# Shaping a minibinder against acylphosphatase

The target is a bacterial acylphosphatase, a small enzyme that hydrolyses acyl phosphates. The site comprises a glycine-rich loop, the helix that follows it, and a neighbouring loop bearing proline and arginine.

Target sequence: MLALRFTIQGRVQGVGFRYFVLHHARQLGVKGFVKNLPDGSVLVEAVGNEESVYSLMDLCRQGPPRARITGFLVNDALYTDYEDFIIK

Starting minibinder, 68 residues: DEDEELIEEIFEKNKEYFKKNPNKVESGAESLINEYFPDESDEDKLDLYFLFMDYIFDKLKFYFSFFR

Co-folded model of the target and the binder:
Amino acid sequence: MLALRFTIQGRVQGVGFRYFVLHHARQLGVKGFVKNLPDGSVLVEAVGNEESVYSLMDLCRQGPPRARITGFLVNDALYTDYEDFIIK
Amino acid sequence: DEDEELIEEIFEKNKEYFKKNPNKVESGAESLINEYFPDESDEDKLDLYFLFMDYIFDKLKFYFSFFR
């Protein structure tokens, strides 16, 4: 089990990023959340199988086609027992 | 962007339906993407669906908060 937090910077809001993440997290069985931050970045918290969390991270590095990613920060997250993956 | 403009027009035509039927937003949005973008690949339709849902969520989040 792995818990990570991704902060994704750039032209990343209003481009379908949150629903892109939700779709892939559900496919991978990853729990957590995604939300838009006031500074224009997108925050993802991902808890699950190591392989699945790293796979989600790789997808987030790519982003949806209209995204323009200029920064990508990875931090450890708390082991929260999420039941699902949601958009906040 | 022509797809973004069309998505905004589709939203304006259907926003009252979405407000009244919050539990049908996902299925309705999927149906509308298939209707207005019938010649797009499955992958491109999925990306348009994500864009549309992102737009719907931002435009209607106030109404969805009332139903929590």

All structures and binding effects described here are computed, and none is measured. Each candidate is made from the best design so far, called the parent, and compared with it. The starting design is the parent until a candidate improves on it. Mutated residues always belong to the binder, and the partners they touch to the target.

## The binder's third helix and acidic N-terminus

Candidate 1 has aspartate in place of Glu4, which forms a salt bridge with Arg66, and valine in place of Phe50, which nestles against Gly16, Tyr19, Phe20 and His23. Does this weaken or strengthen the association?

Prediction: It weakens it greatly. No reliable binding arrangement emerges. Valine probably cannot fill the ring's space, though either mutation could contribute.

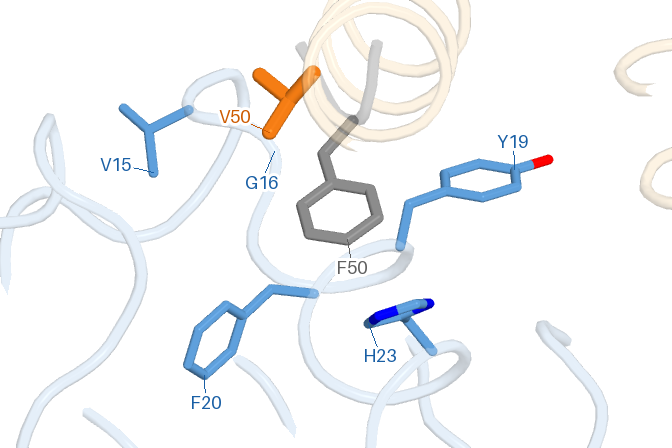
Valine in place of Phe50 near target Gly16, Tyr19, Phe20 and His23, with the old side chain gray, the new one orange and target residues blue. These views use one predicted model apiece and draw its polar contacts as dashes; only those that persist from model to model count as bonds in the text.

Candidate 2 puts tyrosine in place of both Leu51, which touches Val15 and Arg66, and Phe57, which touches Arg18, Tyr19 and Ile87. Does it bind more tightly than the parent?

Prediction: No, far less tightly. The binder's placement becomes uncertain, perhaps because one or both positions cannot accommodate a larger, more polar side chain.

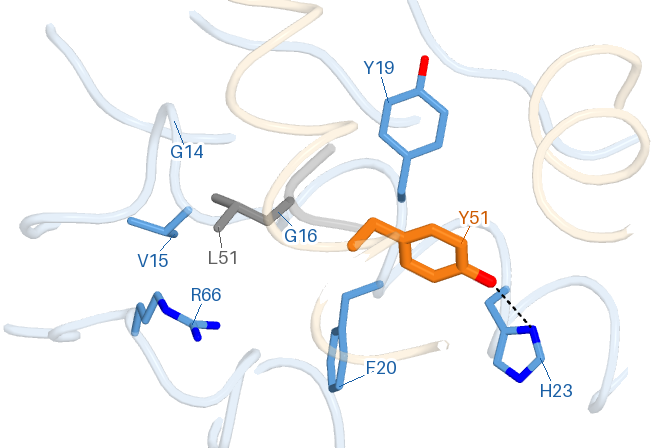
Tyrosine in place of Leu51, with target Val15, Gly16 and Arg66.

Candidate 3 has alanine in place of Glu4, a salt-bridge partner of Arg66, and tyrosine in place of Leu48, which only grazes that arginine. Is it affinity-enhancing, affinity-reducing or neutral?

Prediction: Affinity-reducing. Ala4 makes no lasting contact, and Tyr48 still just brushes Arg66. The lost salt bridge is a plausible cause, although it is not tested alone.

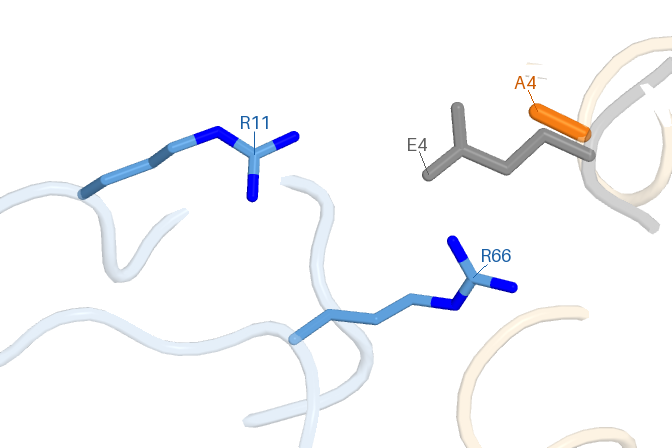
Alanine in place of Glu4, with target Arg11 and Arg66.

Candidate 4 has serine in place of Asp3, which also pairs with Arg66, and arginine in place of Met53, which rests on Tyr19. How does this alter recognition of the target?

Prediction: Recognition worsens sharply, leaving no dependable model of the complex. Removing an acid and adding a positive charge may both suit this arginine-bearing site poorly.

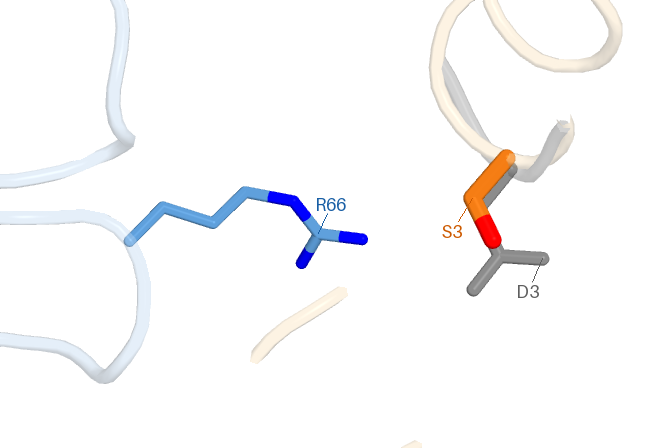
Serine in place of Asp3, laid onto the parent's pose beside target Arg66.

Candidate 5 has glutamate in place of Leu51, which lies against Val15 and Arg66, and tyrosine in place of Phe57, which meets Arg18, Tyr19 and Ile87. Is the association weakened or strengthened?

Prediction: Greatly weakened, with no clear docking position. A charge beside nonpolar Val15 may be costly, but Tyr57, shared with candidate 2, could also be responsible.

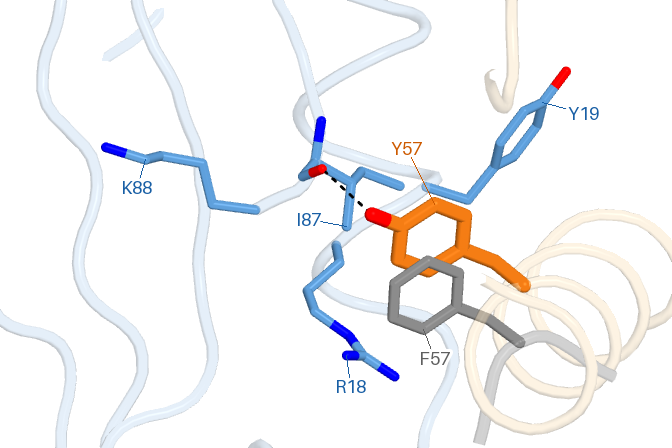
Tyrosine in place of Phe57, with target Arg18, Tyr19, Ile87 and Lys88.

Candidate 6 has arginine in place of Asp1, another salt-bridge partner of Arg66, and tyrosine in place of Phe50, which covers Gly16 and the target's aromatic patch of Tyr19, Phe20 and His23. Is binding tighter than the parent's?

Prediction: No, it is looser, and the new contacts are uncertain. Arg1 may repel Arg66, though its effect cannot be separated from the tyrosine's here.

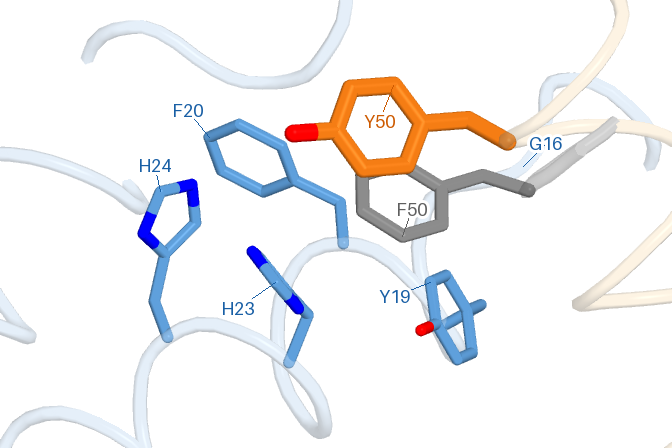
Tyrosine in place of Phe50, with target Gly16, Tyr19, Phe20 and His23.

## The target's glycine-rich loop and aromatic patch

Candidate 7 has tryptophan in place of Asp54, which sits against Gly16, hydrogen-bonds to its backbone and forms a salt bridge with Arg18. Is this mutation affinity-enhancing, affinity-reducing or neutral?

Prediction: Strongly affinity-reducing. The binder finds no convincing fit. Backbone NH groups beside an arginine make a natural home for a small anion, and a bulky, uncharged indole probably cannot take over that role.

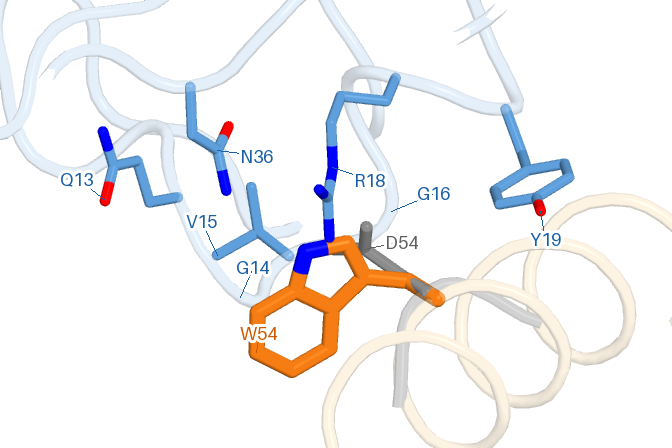
Tryptophan in place of Asp54, laid onto the parent's pose near target Gly14, Val15, Gly16 and Arg18.

Candidate 8 combines tyrosine in place of Phe50, on the aromatic patch, with valine in place of Met53, on Tyr19. How does recognition change?

Prediction: It worsens greatly, and the complex is poorly defined. Short, branched valine may lose methionine's reach and suit the helix less well, adding to any cost of the tyrosine.

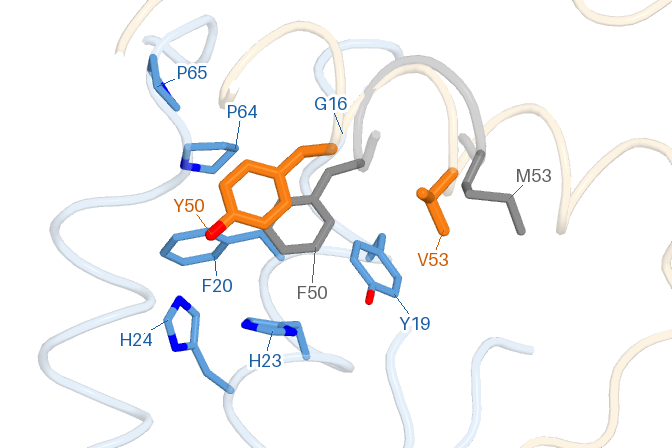
Tyrosine in place of Phe50 and valine in place of Met53, with target Tyr19, Phe20 and His23.

Candidate 9 has only tyrosine in place of Phe50, adding a hydroxyl to the ring that touches Gly16 and the aromatic patch. Does this weaken or strengthen the association?

Prediction: It weakens it. Tyr50 keeps Tyr19, Phe20 and His23 but loses Gly16. The hydroxyl seems unwelcome here, and the larger setback in candidate 8 suggests that Val53 carries its own cost.

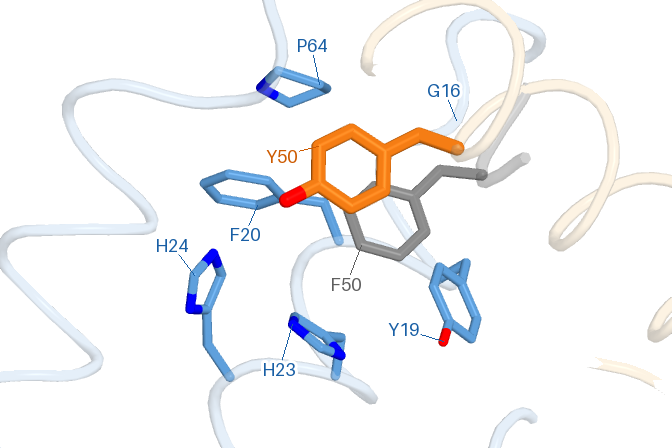
Tyrosine in place of Phe50, among target Gly16, Tyr19, Phe20, His23 and Pro64.

## The target's Pro65–Arg66 loop and adjoining surface

Candidate 10 has glutamate in place of Asp3, which pairs with Arg66, and asparagine in place of Asp47, which leans on Pro65. Does it bind more tightly than the parent?

Prediction: Yes, far more tightly, and it becomes the parent. Glu3 keeps the salt bridge, Asn47 stays against Pro65, and the binder's Asp54 gains a hydrogen bond to the backbone of target Gly14. A neutral amide may sit more comfortably beside proline, and glutamate offers longer reach, but the credit belongs to the pair.

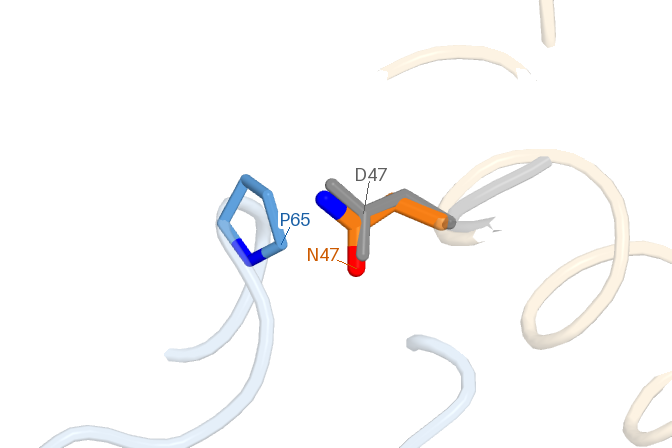
Asparagine in place of Asp47, with target Pro65.

Candidate 11 puts tyrosine in place of Phe50, still on Gly16 and the aromatic patch, now alongside Glu3 and Asn47. Is it affinity-enhancing, affinity-reducing or neutral?

Prediction: Strongly affinity-reducing. Tyr50 retains all of phenylalanine's partners, including Gly16, so the contacts do not explain the loss. One possibility is the cost of stripping water from the hydroxyl.

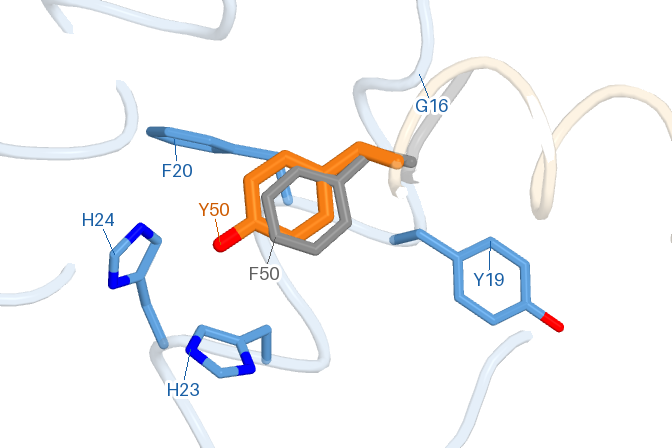
Tyrosine in place of Phe50, beside target Gly16, Tyr19, Phe20 and His23.

Candidate 12 has asparagine in place of Phe50, on the aromatic patch, and glutamine in place of Phe57, whose partners include Arg18 and Ile87. How does this alter recognition?

Prediction: Recognition worsens severely, with no trustworthy placement of the binder. Polar amides probably cannot replace the broad nonpolar faces of the rings.

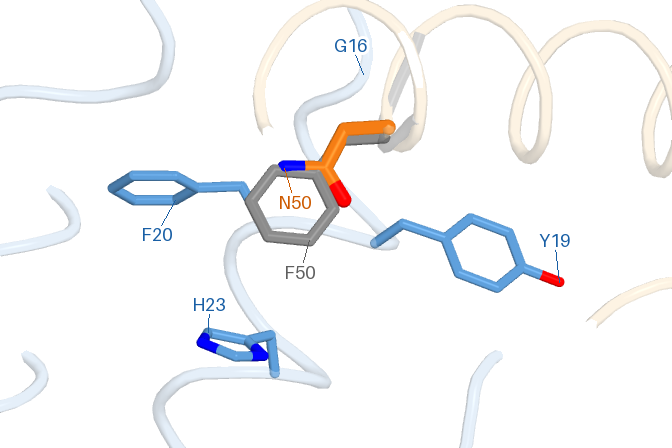
Asparagine in place of Phe50, laid onto the parent's pose near target Gly16, Tyr19, Phe20 and His23.

Candidate 13 has glutamine in place of Leu51, which touches Val15 and Arg66. Does the association weaken or strengthen?

Prediction: It weakens greatly. Gln51 still touches Val15 and hydrogen-bonds to Arg66. However, the binder's Glu4 loses its salt bridge to Arg66, and its Asp54 loses hydrogen bonds to the Gly14 and Val15 backbone. The new bond appears to come at the expense of a more valuable network.

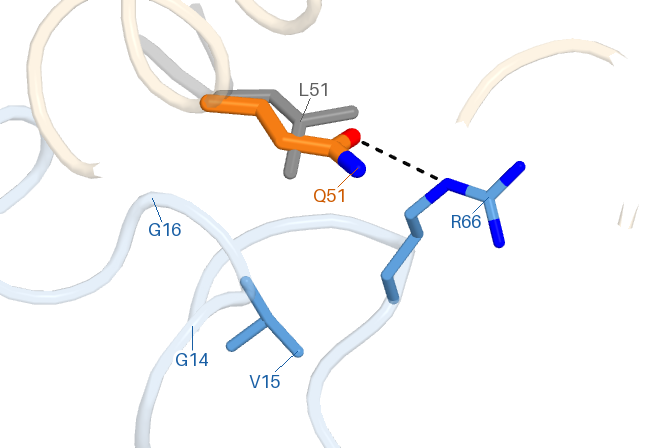
Glutamine in place of Leu51, with target Gly14, Val15, Gly16 and Arg66.

Candidate 14 has glutamine in place of Glu3, which forms a salt bridge with Arg66. Does it bind more tightly than the parent?

Prediction: No, about as tightly, so the parent stays. Gln3 hydrogen-bonds to Arg66, and the binder's Glu4 gains packing against that arginine. With other acids nearby, a neutral polar residue seems sufficient at position 3.

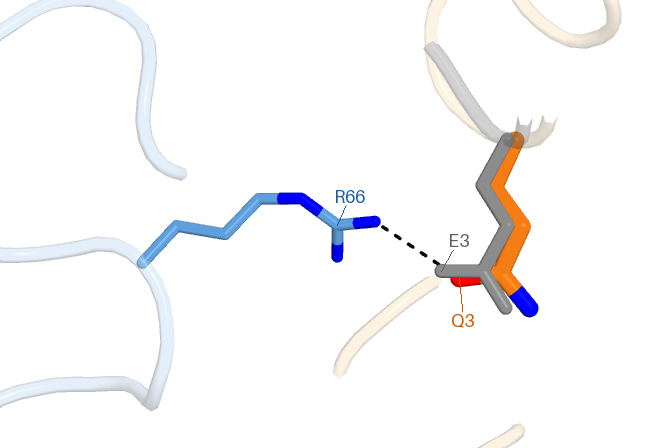
Glutamine in place of Glu3, with target Arg66.

## The binding face and its supporting helices

Candidate 15 has phenylalanine in place of Tyr49, which has no persistent target contact, and tyrosine in place of Phe50, on Gly16 and the aromatic patch. Is the swap affinity-enhancing, affinity-reducing or neutral?

Prediction: Strongly affinity-reducing. Phe49 gains no partner and Tyr50 keeps the existing ones, while the binder's Asp54 loses its bonds to the Gly14 and Val15 backbone. Candidate 11 suggests that Tyr50 alone could account for a loss this large.

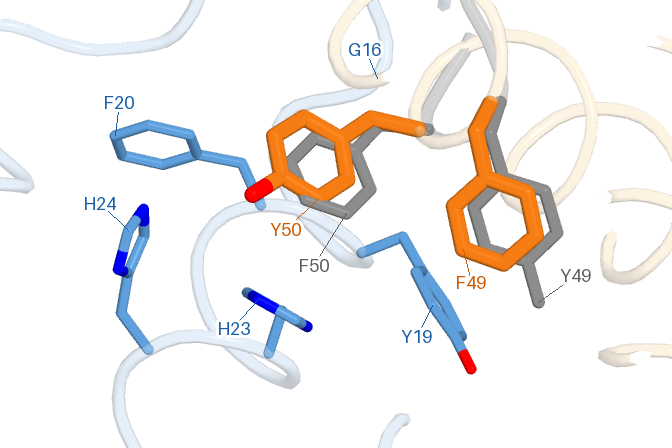
Phenylalanine in place of Tyr49 and tyrosine in place of Phe50, with target Tyr19, Phe20 and His23.

Candidate 16 has serine in place of Glu3, which pairs with Arg66, and proline in place of Asp54, which engages Arg18 and the backbone of Gly14, Val15 and Gly16. What happens to recognition?

Prediction: It worsens greatly, and no well-defined complex results. Proline lacks the carboxylate and tends to distort helices, making it the likelier cause, although Ser3 may contribute.

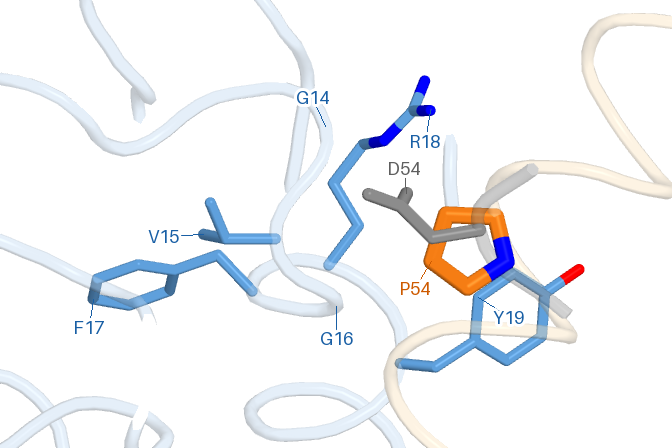
Proline in place of Asp54, laid onto the parent's pose near target Gly14, Val15, Gly16 and Arg18.

Candidate 17 has histidine in place of Leu46, which rests against His23, and threonine in place of Phe50, on the aromatic patch. Does this weaken or strengthen the association?

Prediction: It weakens it greatly, leaving the binder's position in doubt. Together the mutations probably remove too much of the nonpolar surface facing the target's helix.

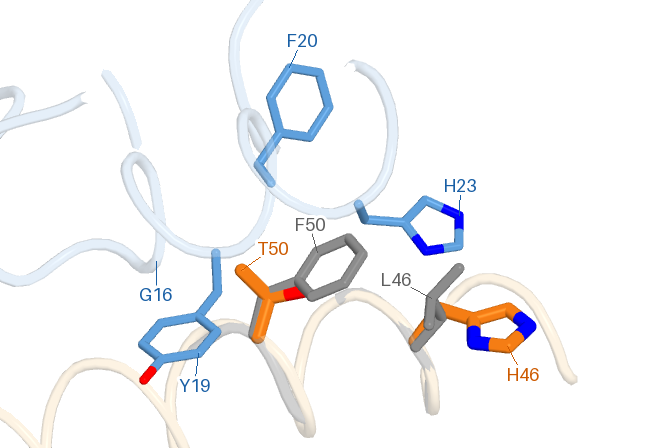
Histidine in place of Leu46 and threonine in place of Phe50, laid onto the parent's pose near target Tyr19, Phe20 and His23.

Candidate 18 has alanine in place of Gly28, which lies in the binder's second helix and makes no sustained contact with the target. Does it bind more tightly than the parent?

Prediction: Yes, more tightly, and the mutation is kept. Ala28 has no regular target partner either, so contacts do not explain the gain. Alanine favors helices more than glycine does and may steady the binder's fold.

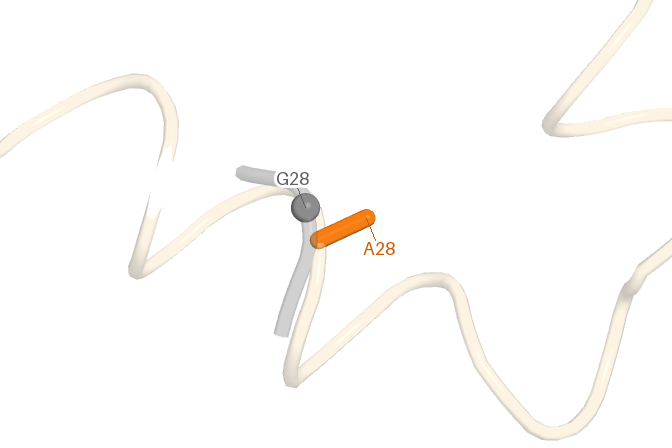
Alanine in place of Gly28, with no target residue close enough to be drawn.

## The whole interface

Candidate 18 is the best design overall and is predicted to bind far better than the starting design. It carries glutamate in place of Asp3, alanine in place of Gly28 and asparagine in place of Asp47.

Final sequence: DEEEELIEEIFEKNKEYFKKNPNKVESAAESLINEYFPDESDEDKLNLYFLFMDYIFDKLKFYFSFFR

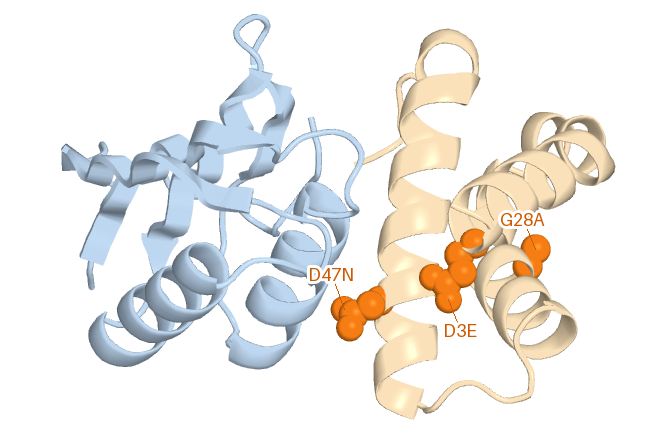
The whole final complex, with the target pale blue, the binder pale orange and the side chains that differ from the start as orange spheres.

The predictions favor an interface carried by the binder's third helix. A small acid, Asp54, meets the target's Arg18 and the backbone of Gly14, Val15 and Gly16. An unsubstituted ring, Phe50, covers the aromatic patch, and nonpolar Leu51 lies against Val15 and Arg66. Single mutations support each of these choices.

Around them, the favored binder keeps nonpolar Leu46 on His23, Met53 on Tyr19, and Phe57 on Arg18 and Ile87, though that evidence comes from paired mutations. Its Asp58, never varied, also pairs with Arg18. Its Asp1, Glu3 and Glu4 gather around target Arg66, with glutamine tolerated at position 3. Neutral Asn47 beside target Pro65 is favored in combination with Glu3, and helix-forming Ala28 is favored away from the interface.

The predictions argue against adding a hydroxyl to the binder's Phe50 or shrinking it, making position 51 polar, and putting a bulky or helix-breaking residue at position 54. They also disfavor gaining one hydrogen bond at the price of the network around the target's glycine-rich loop and Arg66.